Researcher: The starting design is a 92-residue minibinder against the molybdopterin synthase catalytic subunit from Leptospiraceae.

Target: MYLQEEVIDLSYLIAQAHDPSSGAVVLFSGEPRDSGGTEKKKVVHLFYEAYAPMAEPMIAQILNEATEIFHLKKAICVHRTGIVYPEESSVCVITTSSHRKEAYESNRYIIDRVKHEVPIWKKEFFSDGTSEWTLNCAGCAAGATGHERYTPLKARR

Starting design: SKEKLEALTEAAKTLYKILEEIAESRGDIKSPSYKELKDFVQFLIDTGEYTEDNLDKLYDLIEKFIEKDGLSPAESKAIIEIYDYMLLVYYN

Predicted complex (target, then binder):
């Protein structure tokens, strides 16, 4: 399972990522920043929801594709649901490969696809008591080229 | 099939919950487009009538809500992804 409500134990995950034939292990931890939202307010915590029936198989497929493309020995992705506090990991991606190039490139490949494609939704809670839904992918928020998916649907008839 | 109906109903319930969460975060929307969409989702949950015509109507109501209430890309993402899942289930 790639989704969990429990705090991510980074030390435990990295311990699972070693491979005797691999010279590289890369860990990415995405964590709450202390400011966010439209007006860059002080963030007190995040809240994540996910649609598990779709999100779980999508993450599995992303890891499988990355493993094939980059010849990985290990690929791990864990994403939080529920409340995430500052200095906790919201998402951890670990990639293990023979050499460092593939480990770095695959790690970026995985996190970018997860943030862009997977139905995981983020709400930021601010110190003034307000909250705001926000995107994990900056390009998606701006309607940048290649991210039009989240504009209003067109008629299909 | 019974499995397809159950999956569609669970997705519709998730959509209903997301609509309420969006309305709450915006100070409890009372707009006609919000009410119309919410009521139609409830109708689908109550009847289980996930027909092509009803899914087309759901699409139209979603688009209307997004446009008239000016939903952000983040808010729209949640709604659109659930709707896309419902289509996936319906056609497969």
């Amino acid at each position: 399972m790639y989704l969990q409500e429990e705090v991510i134990d980074l030390s435990y995950l990295i311990a699972q990522a070693h491979d005797p034939s691999s010279g590289a292990v890369v860990l990415f931890s995405g964590e709450p920043r202390d400011s966010g939202g439209t007006e860059k307010k002080k963030v007190v915590h995040l809240f994540y929801e996910a649609y598990a029936p779709m999100a779980e198989p999508m993450i599995a497929q992303i890891l499988n594709e990355a493993t094939e493309i980059f010849h990985l020995k290990k690929a791990i992705c864990v994403h939080r649901t529920g409340i995430v506090y500052p200095e906790e990991s919201s998402v951890c991606v670990i990639t293990t490969s023979s050499h460092r190039k593939e480990a770095y490139e695959s790690n970026r490949y995985i996190i970018d696809r997860v943030k862009h494609e997977v139905p995981i939704w983020k709400k930021e809670f601010f110190s003034d008591g307000t909250s705001e839904w926000t995107l994990n992918c900056a390009g998606c928020a701006a309607g940048a080229t290649g991210h039009e998916r989240y504009t209003p649907l067109k008629a299909r008839r | 099939s019974k499995e397809k109906l159950e999956a569609l109903t669970e997705a519709a319930k998730t959509l209903y919950k997301i609509l309420e969460e969006i309305a709450e975060s915006r100070g409890d929307i009372k707009s006609p487009s919000y009410k119309e969409l919410k009521d139609f989702v409830q109708f689908l949950i109550d009847t289980g009538e996930y027909t092509e015509d009803n899914l087309d109507k759901l699409y139209d109501l979603i688009e209307k809500f997004i446009e008239k209430d000016g939903l952000s890309p983040a808010e729209s993402k949640a709604i659109i992804e659930i709707y896309d899942y419902m289509l996936l289930v319906y056609y497969n």

How does it sit?

Modeller: All the structures and outcomes here are computed predictions, not laboratory measurements. The binder presents helices 1 and 4. On helix 1, Thr14, Ile18 and Ile22 rest against target Tyr51, Trp121 and Trp133, respectively. Binder Lys17 forms a salt bridge with target Glu49, which also has the binder's like-charged Glu21 nearby.

Along helix 4, Ala74 nestles against target Trp133, Thr134 and Leu135. Binder Ala78, Glu81 and Ile82 gather around target Trp121, and binder Tyr85 lies against target Tyr51 and Met54.

Researcher: Does Glu81Gln, on helix 4, weaken the interaction between binder and target?

Modeller: No, the predicted interaction tightens. Like the glutamate, the glutamine touches target Pro119 and hydrogen-bonds to Trp121, but it adds a hydrogen bond to the backbone of target Glu117 and contact with Tyr150. Its amide can donate to a backbone carbonyl, as a carboxylate cannot, which may explain the gain. The binder also shifts: its Lys77 gains hydrogen bonds to the target backbone at Lys115 and His116, while its Ile22 leaves target Trp133. This variant becomes the incumbent, the design that subsequent changes build on and must beat.

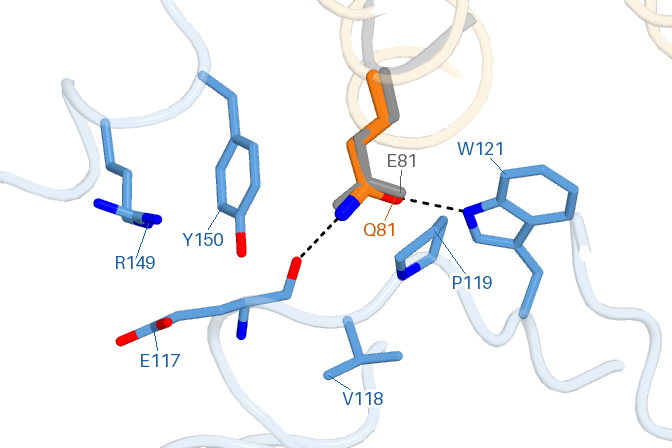
Glu81Gln, with the old side chain in gray, the new in orange, and target residues including Glu117, Pro119, Trp121 and Tyr150 in blue. Only one of the repeated predictions is pictured each time, with dashes for its possible hydrogen bonds; the discussion ignores those that don't recur across predictions.

Researcher: Is the binder improved by Ile18Val, on helix 1?

Modeller: It appears not; predicted binding worsens. Valine still meets target Trp121, but binder Ile82 loses touch with target Tyr51. Isoleucine's extra carbon may help support the surrounding hydrophobic packing. Ile18 stays.

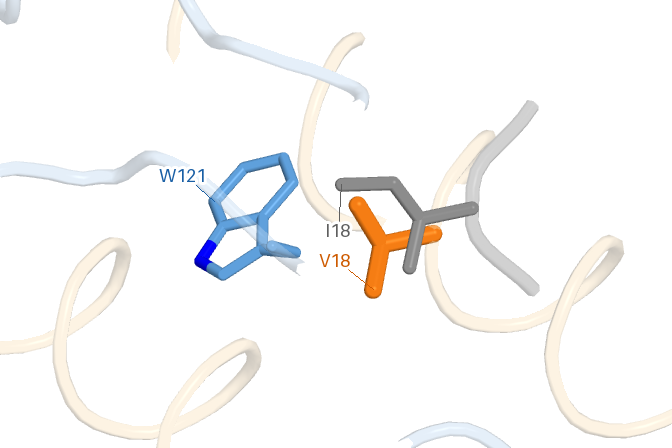
Ile18Val beside target Trp121.

Researcher: Would Ala74Ser, on helix 4, count as an affinity-maturing change?

Modeller: No, it sharply erodes predicted affinity. Alanine fits against target Trp133, Thr134 and Leu135, whereas the serine variant has no reliable placement on the target. A plausible reason is that a hydroxyl is costly to bury in this snug, largely nonpolar spot. The incumbent stands.

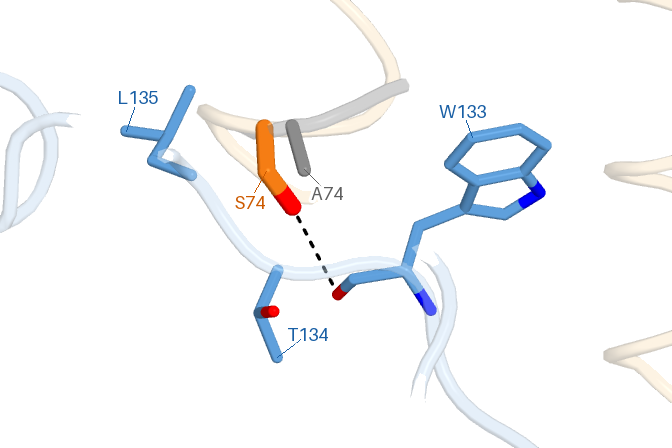
Ala74Ser with target Trp133, Thr134 and Leu135.

Researcher: With Glu21Ile, on helix 1, is binding tightened or loosened?

Modeller: Loosened greatly, by the look of the prediction. The glutamate sits near target Glu49, so removing its charge might seem helpful, yet the variant's binding arrangement becomes uncertain. The contacts don't explain this. Glu21 is kept.

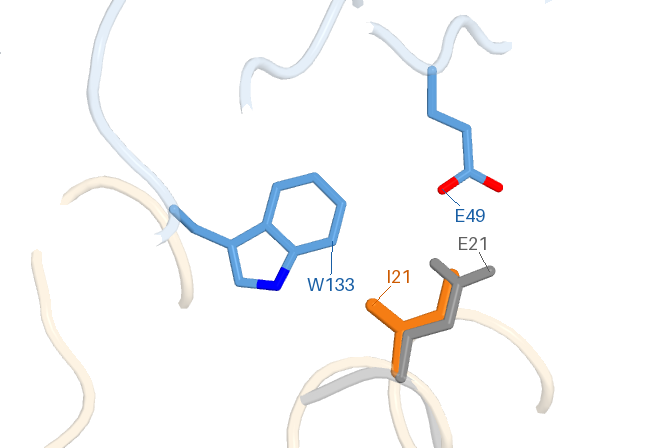
Glu21Ile, overlaid on the incumbent's pose, with target Glu49 and Trp133.

Researcher: Does Lys77Glu, on helix 4, weaken the interaction?

Modeller: No, the modelled interaction is essentially unaffected. Lysine hydrogen-bonds to the target backbone at Lys115 and His116 and lies against Leu135 and Tyr150. Of these partners, glutamate keeps only Tyr150, now also bonding to its backbone. Meanwhile, target Trp133 gains a hydrogen bond from binder Ser25 and loses contact with binder Glu75. The exchanges seem to cancel, and the incumbent retains lysine.

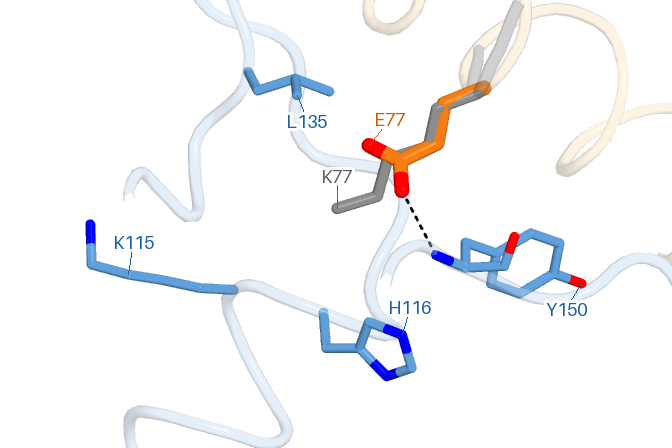
Lys77Glu among target Lys115, His116, Leu135 and Tyr150.

Researcher: Is the binder improved by Lys77Gly?

Modeller: It appears not; computed binding is far worse, with no dependable pose. Glycine has no side chain to replace lysine's contacts, and it tends to destabilize helices. Since glutamate is tolerated, this position probably needs reach or helical support more than a particular charge. Lys77 stays.

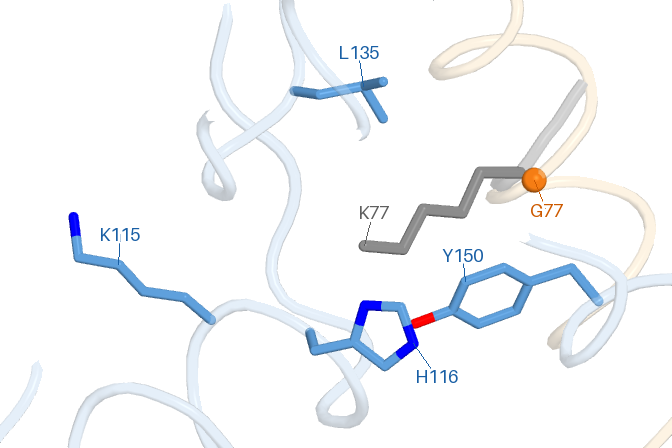
Lys77Gly, overlaid on the incumbent's pose, with target Lys115, His116, Leu135 and Tyr150.

Researcher: Would Tyr85Arg, farther along helix 4, mature affinity?

Modeller: No, expected affinity falls steeply. Tyrosine lies against target Tyr51 and Met54, while the arginine variant cannot be placed with confidence. An aromatic ring likely suits that aromatic and sulfur-containing surface better than a flexible, charged chain does. The change is dropped.

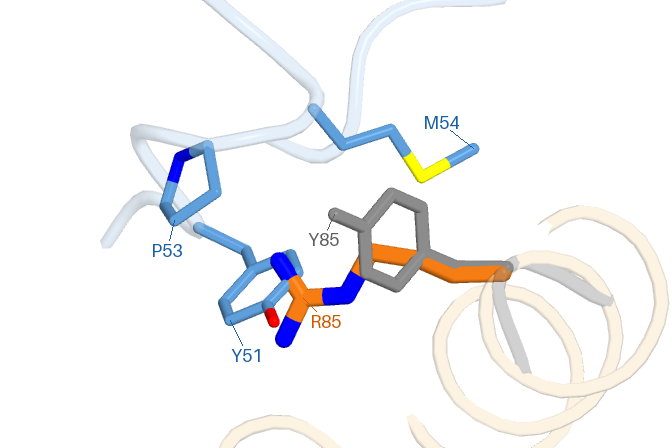
Tyr85Arg, overlaid on the incumbent's pose, with target Tyr51, Pro53 and Met54.

Researcher: Does Asp56Gln, on helix 3, tighten or loosen binding?

Modeller: It loosens it, according to the prediction. Aspartate has no consistent contact with the target. Glutamine just grazes target Pro152 and Leu153, and the binder sits differently. Such faint contacts offer no clear cause for the loss. Asp56 remains.

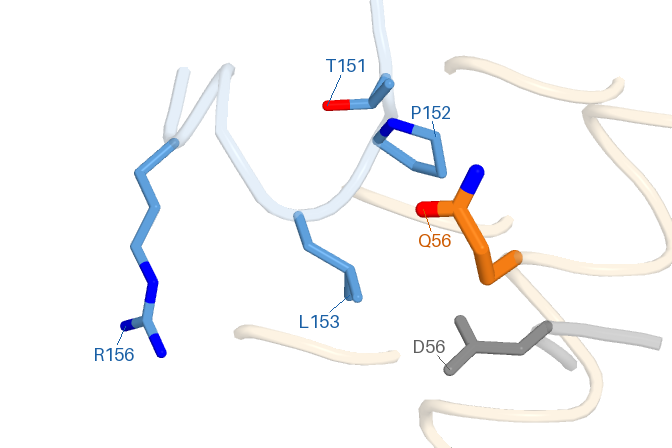
Asp56Gln with target Thr151, Pro152, Leu153 and Arg156.

Researcher: Does Gln81Trp weaken the interaction?

Modeller: Yes, the predicted interaction is much weaker. Glutamine hydrogen-bonds to target Trp121 and the Glu117 backbone; with tryptophan, no convincing pose emerges. The bulky indole probably cannot reproduce that geometry beside target Pro119. Taken with the glutamate comparison, this suggests a preference for a modestly sized, neutral amide. Gln81 is retained.

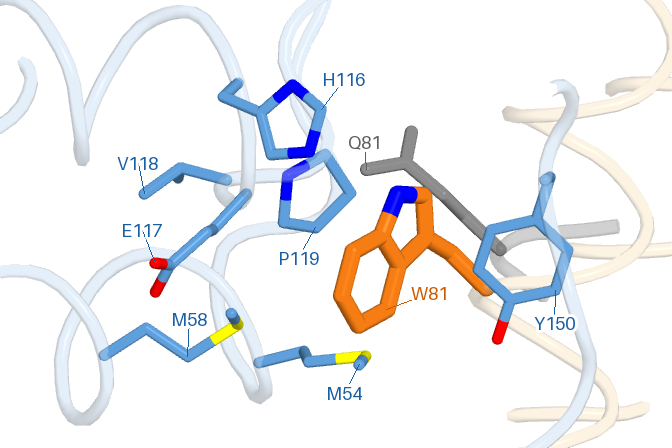
Gln81Trp amid target residues including Met54, Glu117, Pro119 and Tyr150.

Researcher: Is the binder improved by Ile82Tyr, next door?

Modeller: It appears not; modelled binding worsens greatly. Isoleucine touches target Tyr51 and Trp121, and the tyrosine variant has no trustworthy placement. Its longer, rigid, hydroxyl-bearing side chain may crowd those rings. The incumbent is unchanged.

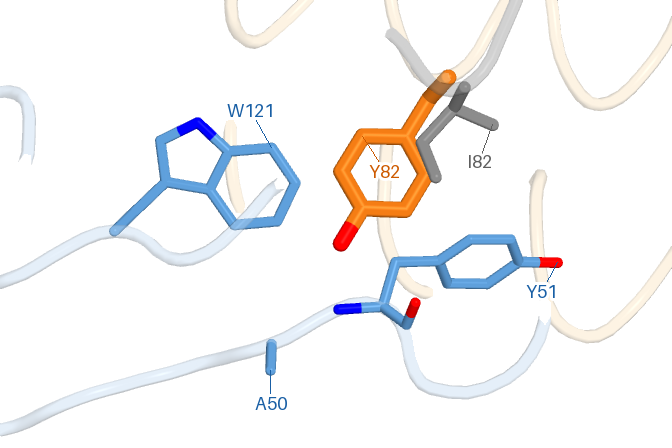
Ile82Tyr with target Ala50, Tyr51 and Trp121.

Researcher: Would Ala74Leu be considered affinity-maturing?

Modeller: No, it severely erodes predicted affinity and leaves the pose unresolved. Leucine is probably too large for the space alanine occupies against target Trp133, Thr134 and Leu135. Given the serine trial, the position seems to need something both small and nonpolar. Alanine stays.

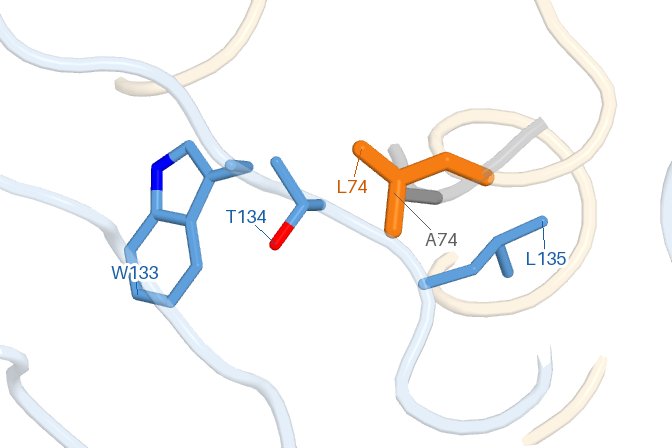
Ala74Leu beside target Trp133, Thr134 and Leu135.

Researcher: With Ala78Ile, a helical turn away, is binding tightened or loosened?

Modeller: Tightened, going by the prediction. Alanine touches only target Trp121, while isoleucine also reaches Trp133. Covering more aromatic surface plausibly outweighs the loss of binder Lys77's hydrogen bond to the target Lys115 backbone. The incumbent is now Ala78Ile/Glu81Gln.

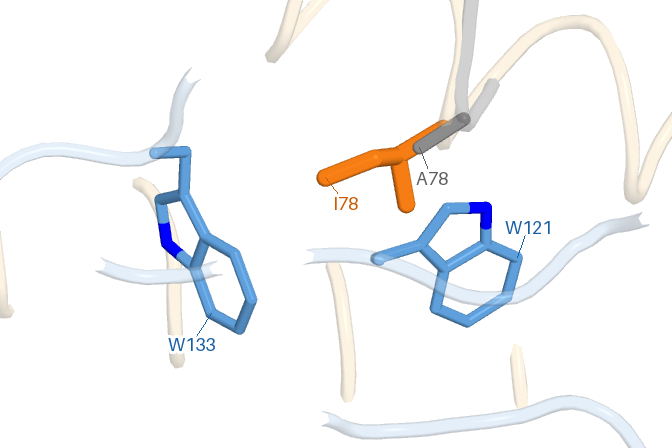
Ala78Ile with target Trp121 and Trp133.

Researcher: Does Ile78Arg weaken the interaction?

Modeller: No, the computed interaction tightens. Arginine keeps contact with target Trp121 and Trp133 and adds a salt bridge to target Glu49. Its long chain seems suited to lying along the rings while delivering a charge to the acid. Elsewhere, binder Lys17 gives up its own bridge to Glu49, binder Glu75 leaves Trp133, and binder Pro73 meets target Leu135. Arg78 joins Gln81 in the incumbent.

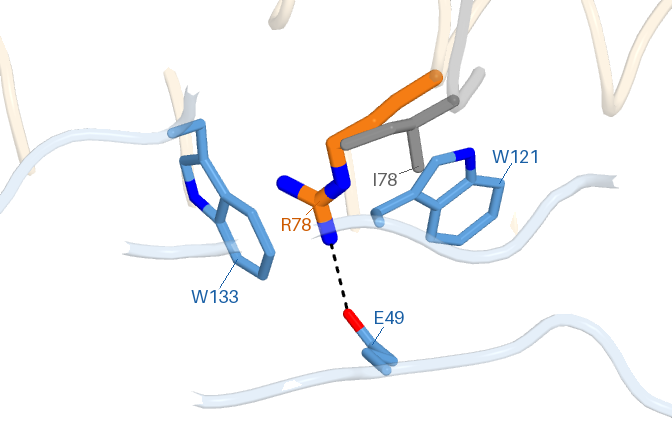
Ile78Arg with target Glu49, Trp121 and Trp133.

Researcher: Is the binder improved by Arg78Val?

Modeller: It appears not; predicted binding is far poorer. Valine touches target Trp121 but reaches neither Trp133 nor Glu49. Binder Lys17 regains its bridge to Glu49 and binder Glu75 returns to Trp133, apparently without compensating. Reach looks important here, since alanine also stops short of Trp133. Arg78 is kept.

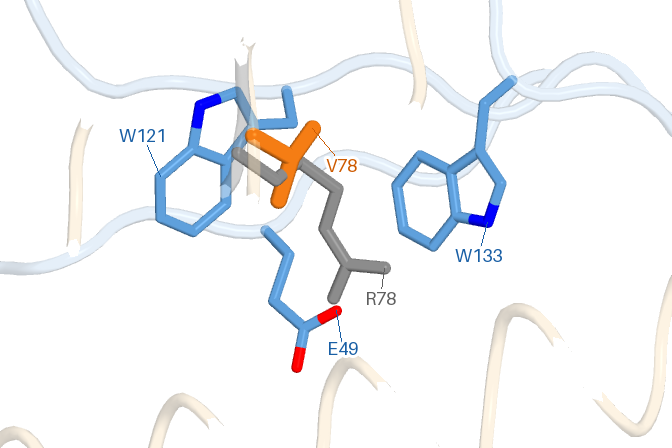
Arg78Val beside target Glu49, Trp121 and Trp133.

Researcher: Would Glu10Asp, on helix 1, be an affinity-maturing change?

Modeller: No, predicted affinity stays about flat. Glutamate only brushes target Tyr51, whereas aspartate hydrogen-bonds to it. Binder Lys17 recovers its bridge to target Glu49, but binder Pro73 loses target Leu135. These may offset each other, or the polar contacts may gain little over bonding with water. The incumbent keeps Glu10.

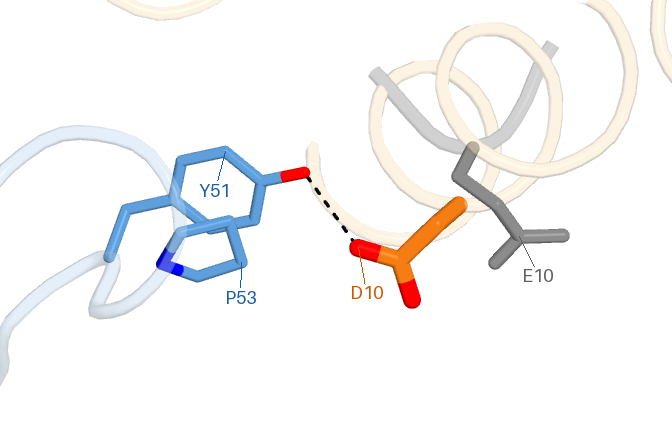
Glu10Asp with target Tyr51 and Pro53.

Researcher: Which design comes out best overall?

Modeller: Ala78Arg/Glu81Gln, which is predicted to bind far better than the starting design and has a confidently modelled interface.

Its sequence is: SKEKLEALTEAAKTLYKILEEIAESRGDIKSPSYKELKDFVQFLIDTGEYTEDNLDKLYDLIEKFIEKDGLSPAESKRIIQIYDYMLLVYYN

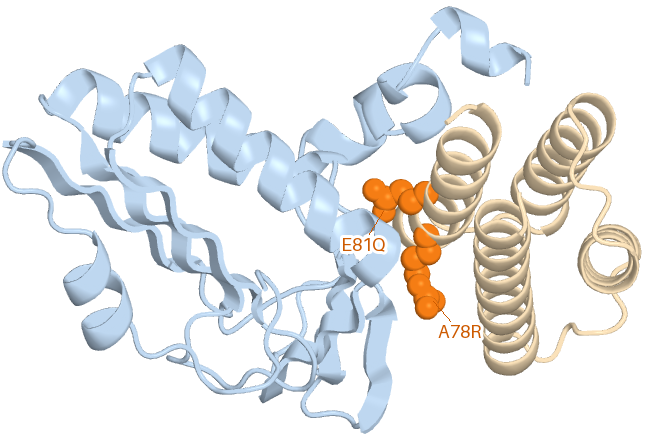
The whole final complex, with the target in pale blue, the binder in pale orange, and the changed side chains, Arg78 and Gln81, as orange spheres.

Researcher: What does this target want from a binder?

Modeller: The predictions favor a helix laid across target Tyr51, Trp121 and Trp133. On the binder, that means a small, nonpolar alanine at 74, an arginine at 78 spanning the tryptophans and pairing with target Glu49, and a glutamine at 81 bonding to target Trp121 and the Glu117 backbone. Binder Ile18, Ile82 and Tyr85 supply the neighboring hydrophobic packing, while position 77 accepts lysine or glutamate.

They disfavor polarity or bulk at binder position 74, glycine at 77, short side chains at 78, large aromatics at 81 or 82, arginine at 85, and trimming Ile18. They also favor keeping binder Glu21 and Asp56 over the replacements tried, although the contacts alone would not suggest it.